Designing a minibinder against a DUF1877 family protein

The starting design was a 79-residue minibinder that laid two helices and their connecting loop against a DUF1877 family protein from Pirellulaceae. The target sequence used may be just one domain of that protein.

Target: MLGRGYYLALAREHAKRLFGMKEDAELAAFMDELKTAPEMKKSDRVLDIGSVWDPLHRIMTDGELDPSGGDFPESHIVLGGRQLHHGSDFSSILIRPDMVGFVSEALNGLKQIEVRAKFDALPASYTKPRGDKEFAELWLAVQKMRVFFDAAAENLEAVVFTVKYA

Starting design: MSRRKRRLLRRFRRFIEAIRRFPEELFDEDDFEAVFRFLDLMEKFEASDPDEELDEIEEKLDELYEYFQERLRRRRRRR

Nothing here was measured: the structures and the effects of all edits are predictions.

On the binder's first helix, I16 and R20 rested against target F102 and F72, respectively, and I19 made a backbone hydrogen bond to target R96. In the binder's loop, E24 and F27 made backbone hydrogen bonds to target R82. Along the second helix, binder E29 lay against target F19, and binder F32 sat among target A15, K16, F19, L94 and P97. Binder V35, F36 and L39 covered the target's P97 and D98, and binder E43 reached target L156. Salt bridges joined binder E33 to target K16 and binder D40 to target R12.

1. The first mutant combined I to H at position 19 with E to T at position 29, and it was predicted to bind more weakly than the starting design. In the first helix, H19 lost the backbone hydrogen bond and only grazed target R96 and M99. In the second, the short T29 scarcely reached target F19. New contacts from binder E24 to target G81 and binder V35 to target P97 evidently did not compensate. Either edit could have been responsible, and neither was kept.

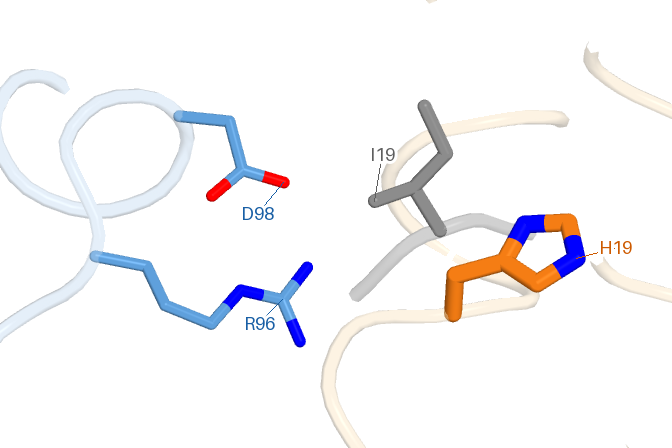
The edit I to H at position 19 near target R96 and D98, with the old side chain gray, the new one orange and target residues blue. The close-ups each come from a single predicted structure, whose polar contacts are dashed; the description keeps to bonds found in a majority of the models.

2. Changing D to Y at position 28, in the binder's loop, gave a predicted loss. The aromatic ring made no more than the glancing contact with target F19 that the aspartate had made, while binder F32 lost its packing against target K16. The larger residue may have disturbed the adjoining helix without adding useful surface. The starting design remained the best design so far.

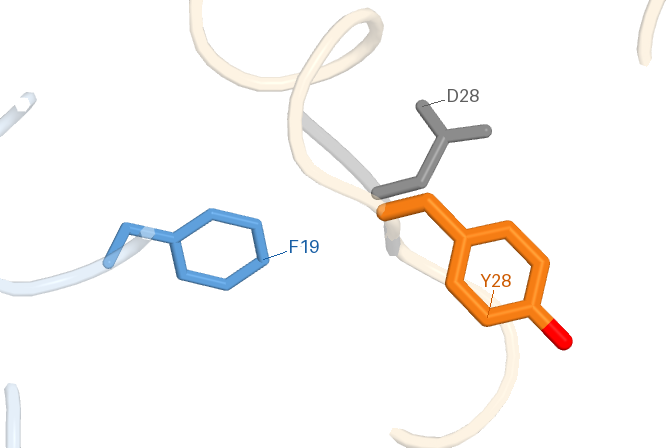
The edit D to Y at position 28, beside target F19.

3. With R to K at position 20, in the first helix, predicted affinity was lower. Lysine kept the positive charge and still lay against target F72, so the contacts did not explain the loss. Arginine's flat guanidinium group may sit better against an aromatic ring than lysine's tip does. The edit was dropped.

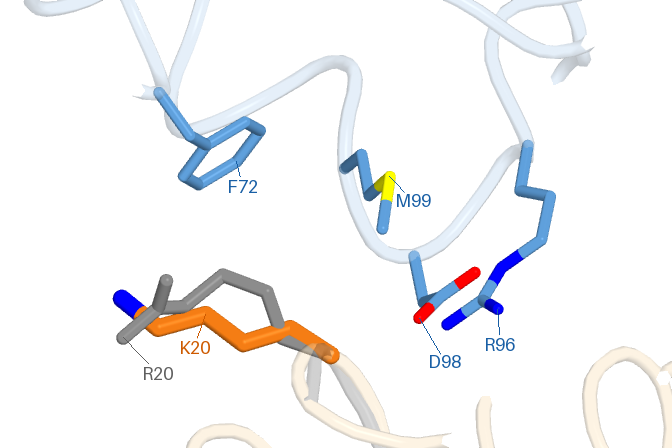
The edit R to K at position 20, with target F72, R96, D98 and M99.

4. Two edits in the second helix, F to H at position 32 and L to M at position 39, together produced a large predicted loss. The mutant could not be placed reliably on the target, so its contacts were unknown. Binder F32 had filled the largely nonpolar patch around target A15, F19, L94 and P97, and binder L39 had covered target P97 and D98. A smaller, polar histidine would plausibly suit that patch poorly, but this mutant could not separate the edits. Both were discarded.

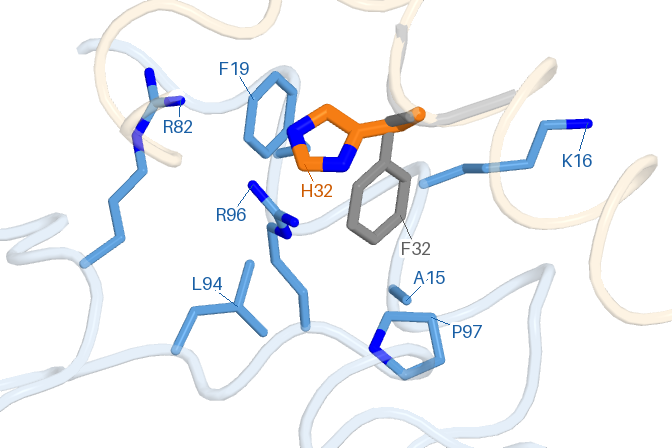
The edit F to H at position 32, with the mutant laid onto the earlier design's pose, among target A15, K16, F19, L94 and P97.

5. The mutant with E to N at position 29 was predicted to bind more weakly. Asparagine still touched target F19, and binder R20 picked up target F102, but binder F32 slipped off target K16. A shorter polar side chain probably offered the target's aromatic ring less nonpolar surface than the stem of glutamate had. The starting design stayed in place.

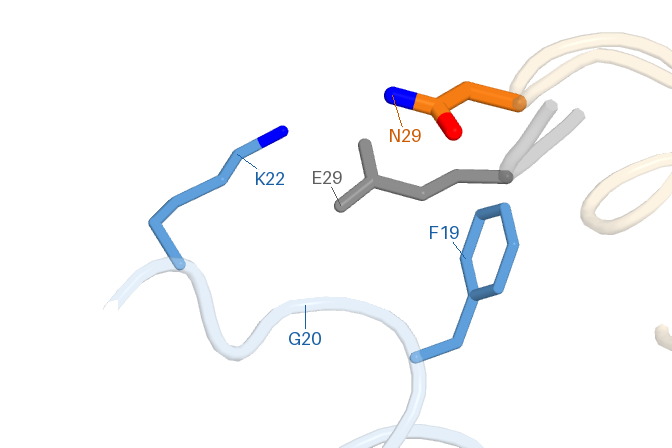
The edit E to N at position 29, near target F19, G20 and K22.

6. Predicted affinity was much lower for E to P at position 24 combined with D to S at position 40. No dependable bound arrangement emerged. In the starting design, binder E24 had packed and hydrogen-bonded against target R82, and binder D40 had paired with target R12. Proline restricts the backbone and serine cannot form a salt bridge, so either edit might have removed an anchor. Neither was carried forward.

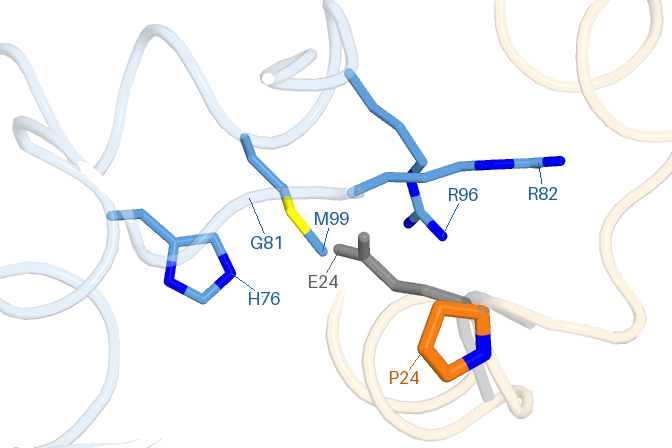
The edit E to P at position 24, with target G81, R82 and R96 among the surrounding residues.

7. The edit E to M at position 29 brought a predicted gain. Methionine lay against target F19 as glutamate had, and additional packing appeared between binder I19 and target D98, binder R20 and target F102, and binder E33 and target K16. A long, flexible, nonpolar side chain probably suited the exposed ring better than either the charged glutamate or the short asparagine. This mutant became the best design so far.

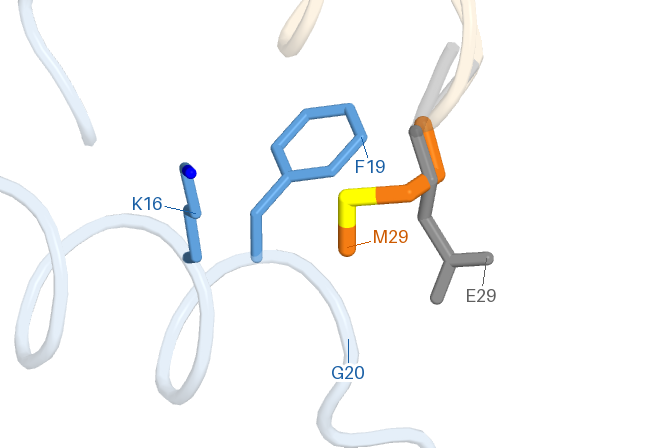
The edit E to M at position 29, with target K16, F19 and G20.

8. On that new background, D to N at position 28 left predicted affinity essentially unchanged. Both residues merely brushed target F19 from the binder's loop. The negative charge there seemed to matter little, although the bulkier tyrosine had been unfavorable earlier. The aspartate was retained.

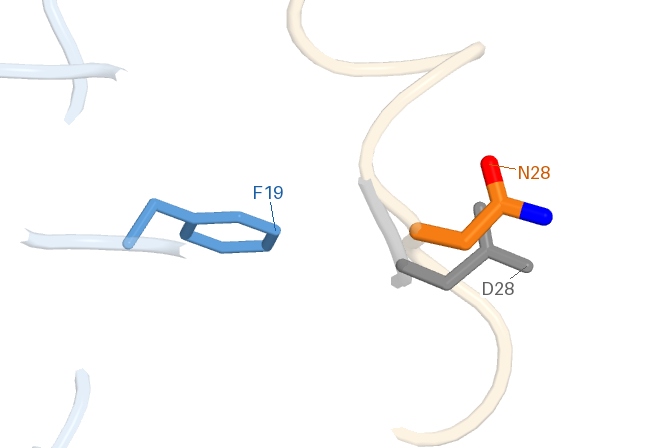
The edit D to N at position 28, beside target F19.

9. Pairing E to M at position 17 with L to N at position 39 gave a mutant predicted to bind far more weakly than the best design so far. Its position on the target was too uncertain to interpret. Beforehand, binder E17 in the first helix had touched target F102, and binder L39 in the second had rested on target P97. Putting a polar amide against the proline ring may have been costly, but the edit at position 17 could also have contributed. Both were set aside.

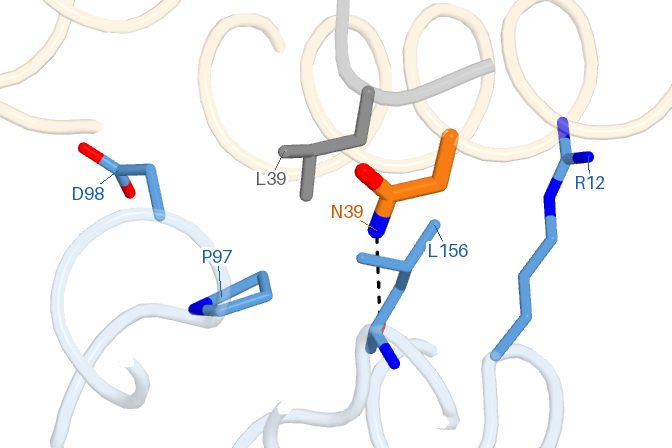
The edit L to N at position 39, near target R12, P97, D98 and L156.

10. For F to M at position 27, in the loop, predicted affinity was lower. Methionine preserved the packing against target F19 and R96 and the backbone hydrogen bond to target R82. Nearby, however, binder E24 lost a salt bridge to R82 that it made in the best design so far. The rigid phenyl ring may have helped hold the loop in position against the target's arginines, and F27 stayed.

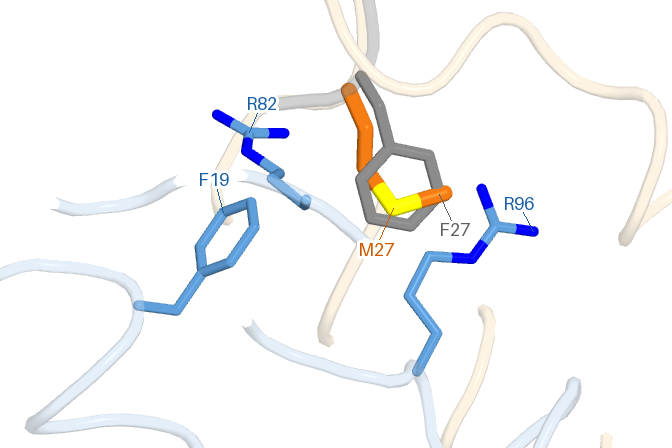
The edit F to M at position 27, with target F19, R82 and R96.

11. A mutant carrying I to M at position 19 and F to L at position 36 was predicted to bind more tightly. Binder M19 kept the backbone hydrogen bond to target R96 but lacked isoleucine's contact with target D98. Binder L36 stayed against target R12 and K16 while giving up target P97. Farther along the second helix, L39 gained packing against target R12, E43 formed a salt bridge with that arginine, and M42 reached target L156. Binder E24 lost its backbone hydrogen bond to target R82. The gain could not be assigned to either edit from this mutant, and both passed into the best design so far.

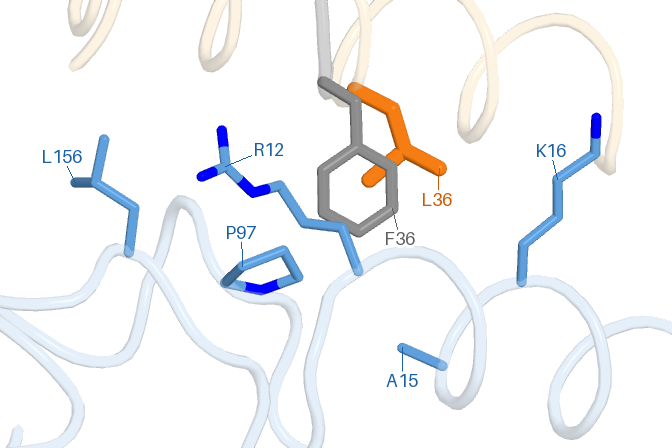
The edit F to L at position 36, with target R12, A15, K16, P97 and L156.

12. A large predicted loss followed R to D at position 20 together with M to I at position 29. Binder D20 still touched target F72 and F102, but its carboxylate lay close to that of target D98. Binder I29 remained against target F19, and binder M19 gained contact with D98. Repulsion between the aspartates was a likely cause, although a cost from the branched isoleucine could not be excluded. Neither edit was kept.

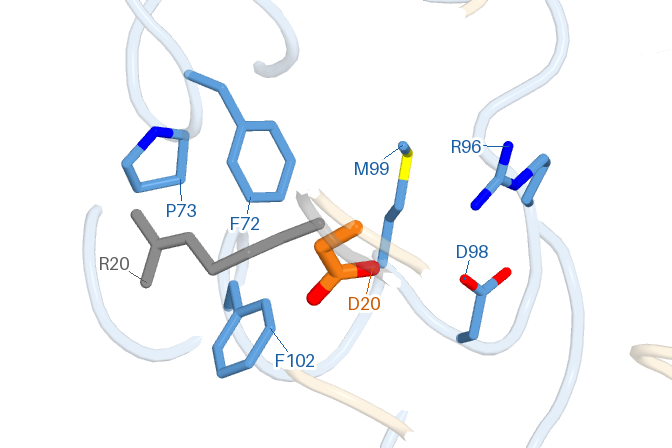
The edit R to D at position 20, near target F72, D98, M99 and F102.

13. With R to V at position 20, the binder was predicted to bind more tightly. Valine retained the contacts with target F72 and F102 and added target D98 and M99. Binder I16, M19 and L39 also came to rest against D98. A compact nonpolar residue probably fitted this mostly hydrophobic patch better than arginine, lysine or aspartate, letting the helices settle closer. The mutant took over as the best design so far.

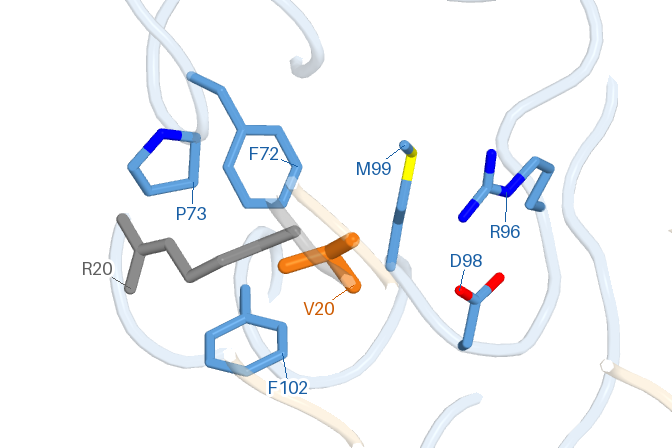
The edit R to V at position 20, near target F72, D98, M99 and F102.

14. Reverting L to F at position 36 made no appreciable difference to predicted affinity. The ring regained target P97, and binder E24 recovered its backbone hydrogen bond to target R82. In exchange, binder M42 left target L156 and binder E43 lost its salt bridge to target R12. This apparently even trade suggested that M19 had supplied the gain in mutant 11, though the background now included V20. Leucine was retained.

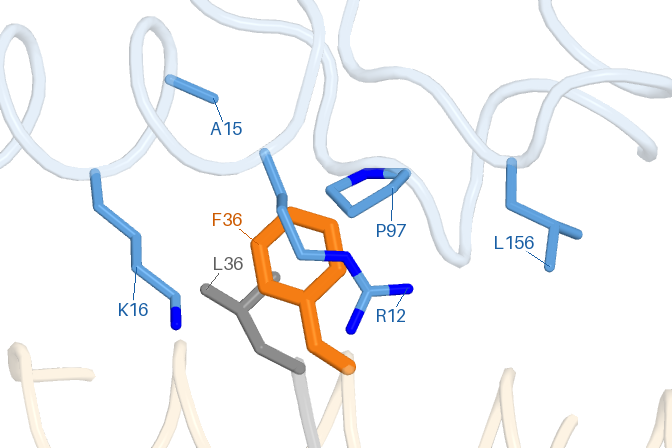
The edit L to F at position 36, with target R12, A15, K16, P97 and L156.

15. The single edit F to D at position 32 made predicted affinity much lower. Aspartate formed a salt bridge with target R82 and still touched target F19, but it lost target A15, K16 and P97. Although binder L36 gained contact with target F19, binder F27 lost it, and binder I16 and E17 came away from target D98 and F102, respectively. The ion pair evidently could not replace a ring filling this nonpolar patch, so F32 stayed.

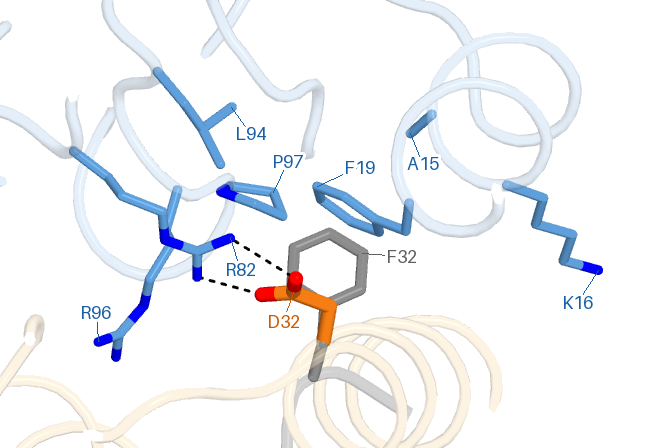
The edit F to D at position 32, among target A15, K16, F19, R82 and P97.

16. For L to M at position 39, predicted affinity was about the same as for the best design so far. Methionine covered target R12, P97, D98 and L156 just as leucine had. Binder M29, F32 and L36 added contacts with target K16, R96 and P97, respectively, while binder I16 lost target D98. This tolerance pointed to H32 as the likelier cause of the loss in mutant 4, although the backgrounds differed. The edit was not adopted.

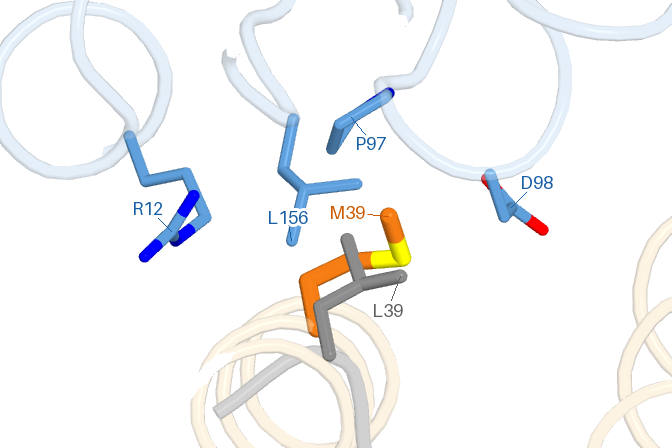
The edit L to M at position 39, with target R12, P97, D98 and L156.

The best design overall was mutant 13, which differed from the start in carrying M19, V20, M29 and L36. It was predicted to bind far more tightly than the starting design, and its interface was modelled with confidence.

Final design: MSRRKRRLLRRFRRFIEAMVRFPEELFDMDDFEAVLRFLDLMEKFEASDPDEELDEIEEKLDELYEYFQERLRRRRRRR

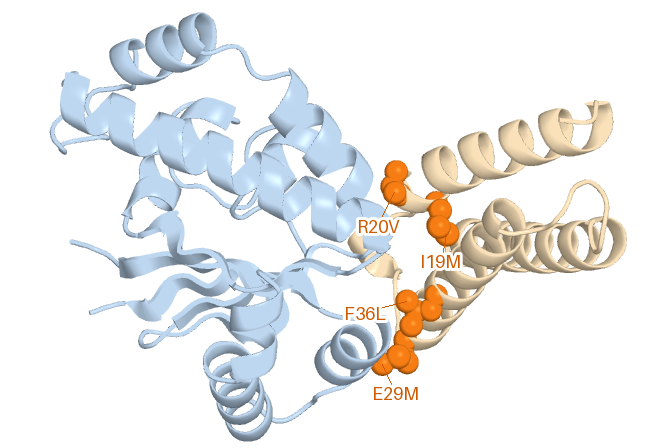
The whole final complex, with the target pale blue, the binder pale orange and the side chains that differ from the start shown as orange spheres.

For this target, the predictions favored nonpolar packing bordered by acidic residues that pair with the target's basic ones. At the center, they favored phenylalanine at binder position 32, against target A15, K16, F19 and P97. A compact nonpolar residue suited position 20, facing target F72, M99 and F102. Methionine was preferred at position 29, against target F19, and probably at position 19, beside target R96. Phenylalanine did better than methionine at loop position 27. Position 36 accepted leucine or phenylalanine, and position 39 leucine or methionine. Binder E24 paired with target R82 and R96, binder E33 with target K16, and binder D40 and E43 with target R12, though none of these acids was tested alone.

The predictions argued against aspartate at position 32, lysine at 20, asparagine at 29 and tyrosine at 28. Evidence from paired edits, which was less certain, also discouraged an acid at position 20 near target D98, histidine at 32, asparagine at 39, and the combination of proline at 24 with serine at 40.